Side-chain changes in a minibinder designed against primosomal replication protein N

The target was primosomal replication protein N from Burkholderiales. The binding site centred on a short loop and the strands flanking it, and the binder was a 78-residue minibinder. All structures and effects on binding described here were computed, not measured.

Target sequence: MNRVVLTAQIVERQALRYTPAGLPALDLRVAHDSVVQEAGASRKVSFEMRAVGIGAMAERLNRIAVGDTARIAGFLGPIARGKSVVLHITELQSIDPQAPEPAATVREP

Starting binder: SKKRKRVYKLFDELREDIIKNSKSEKERKKALNSLDNWLKLFEKGELGKIDFDDYDPSYMPPEIYFKKLKKIVKVVKQ

Co-folded model of the target and the binder:
């Protein structure tokens, strides 16, 4: 089993590219912030990581604005030239636009 | 155009090469699928956006045909 679910903000998005096999690919950096329970205590968790979308997911991710927050899921895979991992995004559930809820505060019907 | 016709001829030759010379049905299917993707990108004017440095085995065509794609991309850019 290799499944990760995160709520994360899109902090950087590269230009859409194509893999050597000709599939669309999009490279991202995402930021996660949460408070979790561990061993009976609250712990803040804050980090950035690399993510990638391939195929139709790349096209969907390319439409998200930098600064938006999304609930994403996928799997961890290796970076070819390093020892780090990248999140391969295969699911995109919800997108919350950035800004301290200006759309929610001043939303017009 | 003369360049567009030349590129299609190169893709036709590559397709024939894949059909005749692939070592297995799996390799042939993988290469033909990649070729279809490359043609779609060419028709959209986006063939040059292929990342030739992305060596993820899951998204690589067979190496011999990838080398031939690189030659086609050079023609497109001239």
């Amino acid at each position: 089993m290799n499944r990760v679910v995160l709520t994360a903000q899109i902090v950087e998005r590269q230009a859409l590219r194509y893999t050597p096999a000709g599939l669309p690919a999009l490279d991202l950096r995402v930021a996660h912030d949460s408070v979790v329970q561990e061993a009976g205590a609250s712990r803040k968790v804050s980090f950035e990581m690399r993510a990638v979308g391939i195929g139709a997911m790349a096209e969907r991710l390319n439409r998200i604005a930098v600064g938006d927050t999304a609930r994403i899921a996928g799997f961890l895979g290796p970076i070819a030239r390093g020892k780090s991992v990248v999140l391969h995004i295969t699911e995109l559930q919800s997108i919350d636009p950035q800004a301290p809820e200006p759309a929610a505060t001043v939303r017009e019907p | 155009s003369k360049k567009r016709k030349r590129v299609y001829k190169l893709f036709d030759e590559l397709r024939e090469d894949i059909i005749k010379n692939s070592k297995s049905e799996k390799e042939r299917k993988k290469a033909l699928n990649s070729l279809d993707n490359w043609l779609k990108l060419f028709e959209k004017g986006e063939l040059g956006k292929i990342d030739f440095d992305d060596y993820d085995p899951s998204y690589m065509p067979p190496e011999i045909y990838f080398k031939k794609l690189k030659k086609i991309v050079k023609v497109v850019k001239q």

In the starting model, binder helix 2, the long loop after it and F66 of helix 3 gathered around target P20 and A21. The binder loop also paired with the backbone of target Y18 and formed salt bridges with target R17. Each variant was made from, and compared with, the current lead, meaning the best design up to that point.

The change L41V shortened a helix 2 side chain that had rested against target Y18 and G22. The variant ranked better and became the current lead. Valine kept only the Y18 contact, and binder K44 gained a salt bridge with target E59. A compact residue may have let the helix settle more favorably beside the tyrosine.

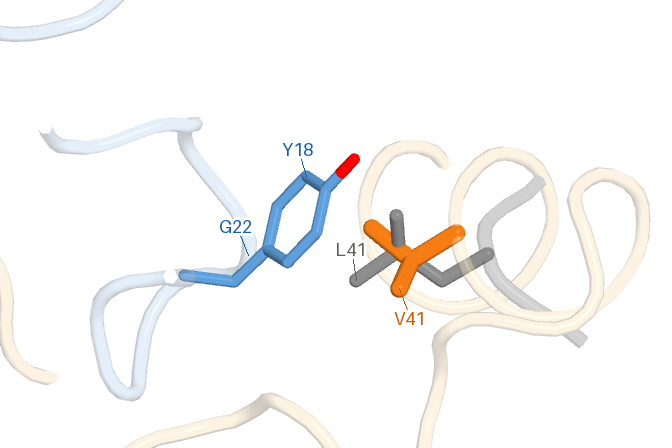
L41V beside target Y18 and G22, with the old side chain in gray, the new one in orange and target residues in blue. Only one of the repeated predictions is pictured each time, with dashes for its possible hydrogen bonds; the discussion ignores those that don't recur across predictions.

In the binder loop, P61G removed a proline that had touched target P20 and A21. This was predicted to impair binding. Glycine made no lasting contact, and although binder Y55 reached target P20, binder Y59 lost its contacts with target T19 and L23 and its backbone hydrogen bond to A21. The proline ring probably both supplied packing surface and held the loop in shape.

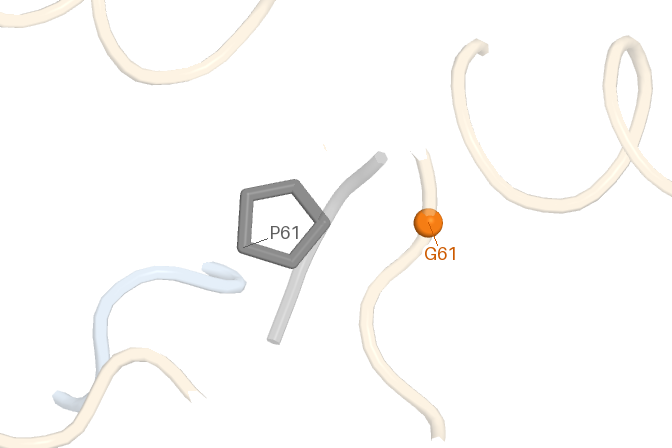
P61G, with the old binder superimposed on the new pose.

S34N+V41S+Y59E replaced a serine that grazed target A21, the valine against target Y18, and a tyrosine that lay on target T19, L23 and I54 and shared a backbone hydrogen bond with A21. The combination ranked far worse, and the binder could not be placed reliably on the target. Exchanging two packing side chains for polar ones was a plausible cause, but the individual effects could not be separated.

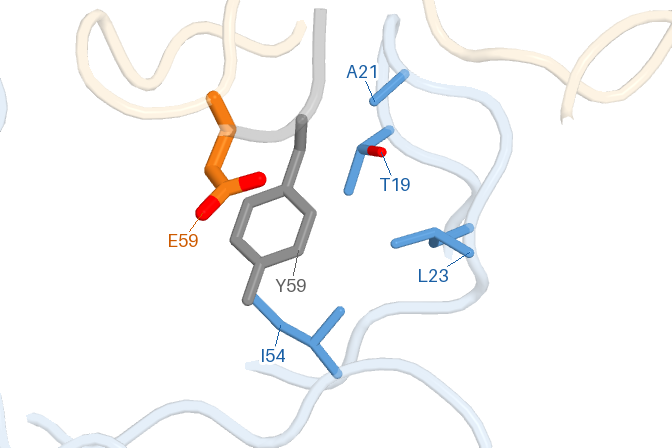
Y59E with target T19, A21, L23 and I54.

Binder N37 hydrogen-bonded to the backbone of target A21 and touched G22. Lengthening it by one methylene group, in N37Q, was predicted to be strongly deleterious. Glutamine lay against target G22 and L23 but lacked the hydrogen bond, suggesting that the amide had to sit at just the distance asparagine provided.

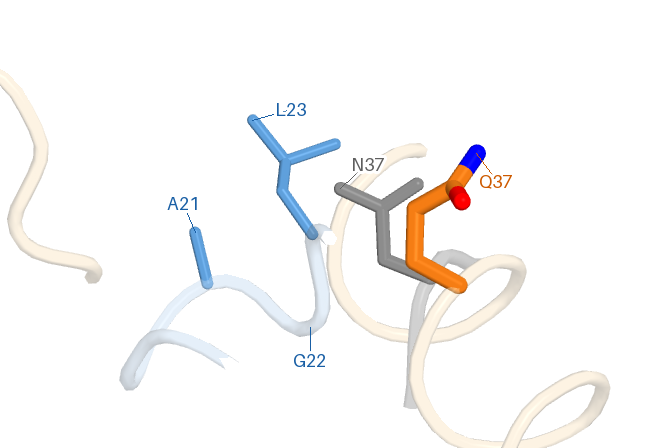
N37Q with target A21, G22 and L23.

G48P+M60F+P61G altered the binder loop, where G48 had no persistent target contact, M60 touched target P20, and P61 touched both P20 and A21. The variant ranked far below the current lead and gave no dependable model of the complex. P61G had been unfavorable alone and probably contributed, while the roles of the other two changes remained unresolved.

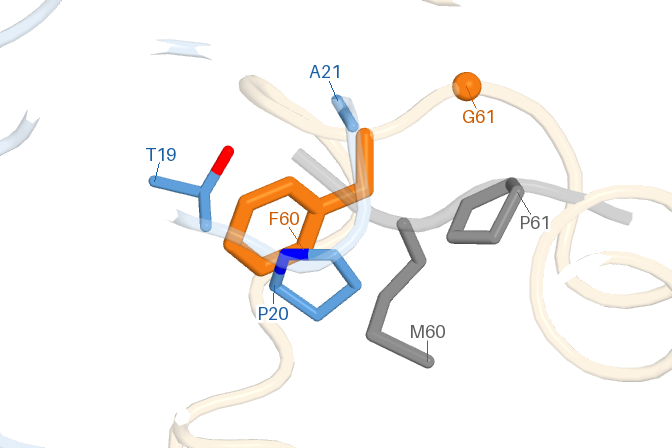
M60F and P61G near target T19, P20 and A21.

N37E put a carboxylate in place of the binder amide that bonded to target A21 and lay against G22. Binding was predicted to be severely impaired, and no well-defined binding mode emerged. Glutamate is as long as glutamine, and its charged side chain cannot donate a hydrogen bond, so both reach and chemistry may have been mismatched to the target backbone.

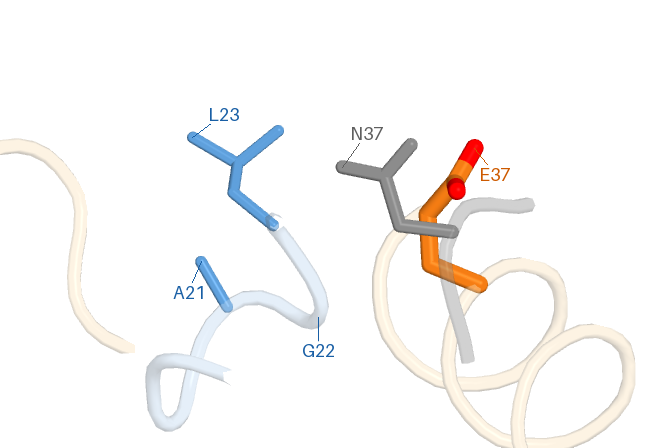
N37E with target A21, G22 and L23.

Binder D54 formed a salt bridge with target R17 and touched P20; D54M made it nonpolar. The change was predicted to be beneficial and joined L41V in the current lead. Methionine packed against target T19, A25, I54 and I79, while binder Y55 gained contact with target P78 and a backbone hydrogen bond with I79. Binder S34 also settled against target A21. In exchange, the salt bridge from binder K44 disappeared, as did the contacts of binder Y59 with target T19 and A21. Covering a largely hydrophobic patch and engaging a second target loop apparently outweighed these losses.

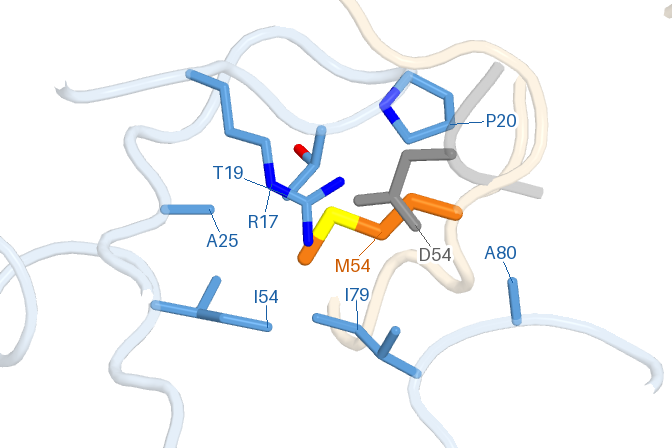
D54M among target R17, T19, P20, A25, I54, I79 and A80.

M60Q exchanged a binder methionine resting on target P20 for a polar residue of similar length. It was predicted to be roughly neutral and was not adopted. Glutamine only brushed P20, which suggested that close packing from this position mattered little.

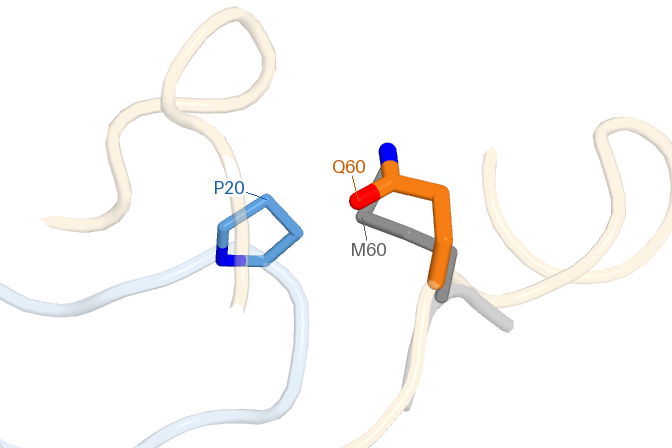
M60Q beside target P20.

L35F+G48E+M60Q combined that same change beside target P20 with two at binder positions lacking stable target contacts. This variant ranked better, and all three changes were carried forward. Q60 packed on P20, while F35 and E48 still made no lasting contact. Binder M54 shifted from target I54 to R17, and binder D56 lost contact with target P20. These contacts did not explain the gain. Since M60Q alone had been neutral, L35F, G48E or the combination may have acted indirectly.

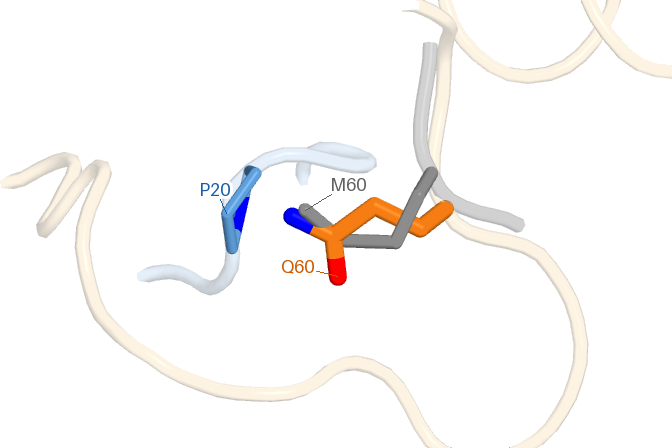
M60Q, as part of L35F+G48E+M60Q, beside target P20.

In the current lead, binder D51 formed a salt bridge with target R17 and a backbone hydrogen bond with Y18, while binder F52 skimmed target P20 and F66 packed against it. D51N+F52V+F66T was predicted to be deleterious. N51 kept the backbone bond without the salt bridge, V52 still skimmed P20, and T66 lost contact. New packing of binder I50 on target Y18 and binder D56 on target P20 did not compensate. The missing charge, the missing aromatic rings or both could have been responsible.

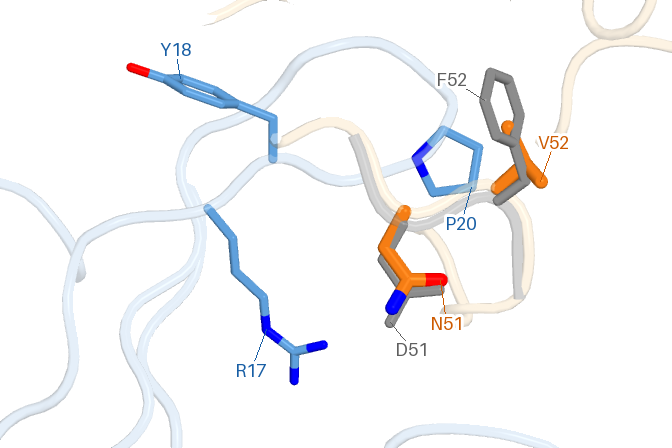
D51N and F52V with target R17, Y18 and P20.

V41M lengthened the binder side chain lying against target Y18. The variant ranked worse. Methionine still touched Y18, but contacts shifted elsewhere: binder M54 moved from target R17 to I54, and binder I50 and D56 replaced Q60 against target P20. As valine had also outranked leucine, this position seemed to favor a short nonpolar side chain.

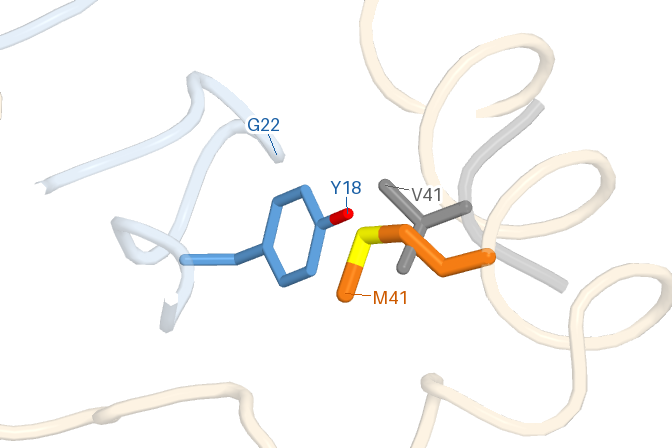
V41M beside target Y18 and G22.

N37F+V41K+M54D changed the asparagine bonded to target A21, the valine on target Y18, and the methionine covering target R17, T19, A25 and I79. It was predicted to impair binding greatly, and the binder's position became uncertain. Each change removed a feature favored in earlier single changes, so none could be singled out as the cause.

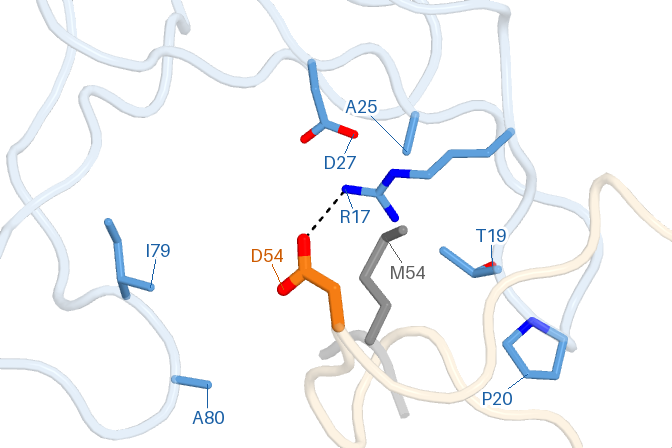
M54D among target R17, T19, P20, A25, D27, I79 and A80.

Binder W38 donated a hydrogen bond to the backbone of target P20. W38F, which substituted a smaller aromatic ring, ranked far worse. Phenylalanine lay against target P20, A21 and G22 without that bond, and binder Q60 lost its contact with P20. Packing apparently could not stand in for the indole NH.

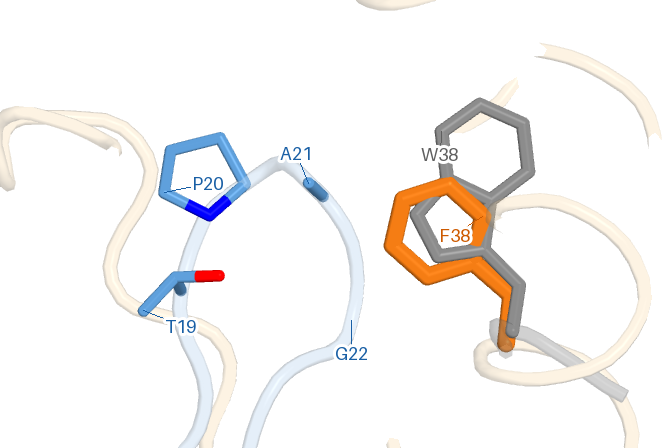
W38F with target T19, P20, A21 and G22.

D51H replaced the binder aspartate that paired with target R17 and the backbone of Y18. The change was predicted to be highly deleterious. Histidine preserved the backbone bond and touched R17, but formed no salt bridge. Binder M54 also lost target I79, and binder Y55 lost its packing on target P78 and its bond to I79. The charge pair may therefore have helped to position the adjoining binder loop.

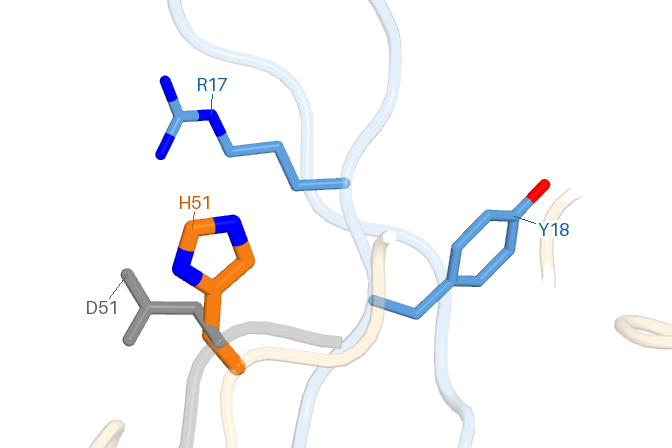
D51H with target R17 and Y18.

D51I placed a branched hydrocarbon at the same position, in place of the aspartate linked to target R17 and Y18. It ranked far behind the current lead. Isoleucine retained the backbone bond and lay against R17, while binder M54 lost contact with target R17 and I79. Every replacement of D51 had kept the backbone bond, lost the salt bridge and appeared in a lower-ranked variant, pointing to the negative charge as the important feature.

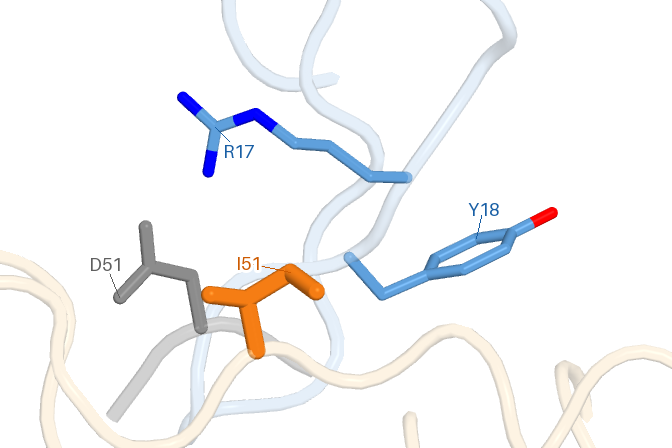
D51I with target R17 and Y18.

Binder D56 hydrogen-bonded to target T19 and to the backbone of A21, against which it also packed. Truncating it, in D56A, was predicted to impair binding sharply. Alanine had no stable target contact, binder Y55 lost a hydrogen bond to the backbone of target R81, and binder P57 came away from target L23. The carboxylate probably anchored this whole stretch of the binder loop.

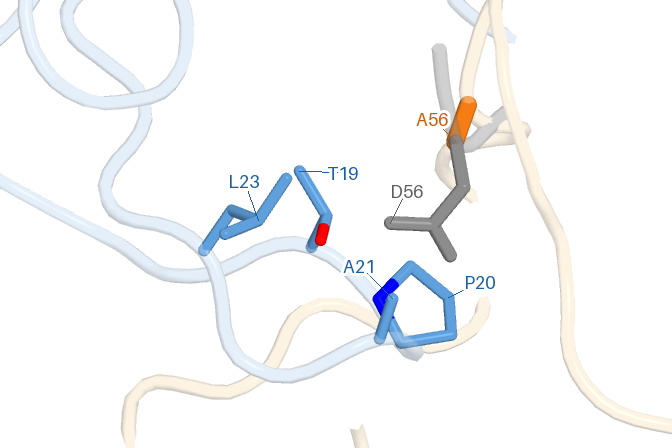
D56A with target T19, P20, A21 and L23.

The best design overall carried L35F+L41V+G48E+D54M+M60Q. It ranked far better than the starting binder, and its interface was predicted with confidence.

Final binder: SKKRKRVYKLFDELREDIIKNSKSEKERKKALNSFDNWLKVFEKGELEKIDFDMYDPSYQPPEIYFKKLKKIVKVVKQ

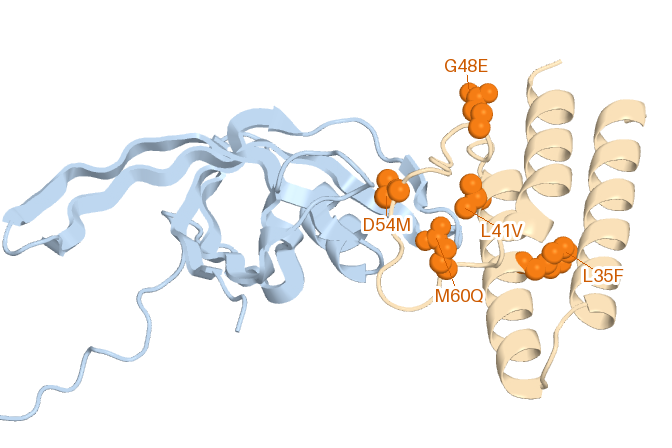
The final complex, with the target in pale blue, the binder in pale orange and side chains that differ from the start as orange spheres.

Taken together, the predictions favored a binder that met target residues R17 to A21 with precisely placed polar groups: asparagine at binder position 37, tryptophan at 38 and aspartate at 56 for hydrogen bonds, and aspartate at 51 for the salt bridge. Around these, they favored a compact valine at 41 against target Y18, proline at 61 against target P20 and A21, and methionine at 54 over target A25 and I79, with binder Y55 lying along target P78 to R81. Binder position 60 accepted either methionine or glutamine, while support for binder Y59, F66, F35 and E48 came only from combined changes. The predictions argued against lengthening the side chains at 37 or 41, putting glycine at 61, removing the carboxylate at 51 or 56, and trading a hydrogen bond to the target backbone for packing alone.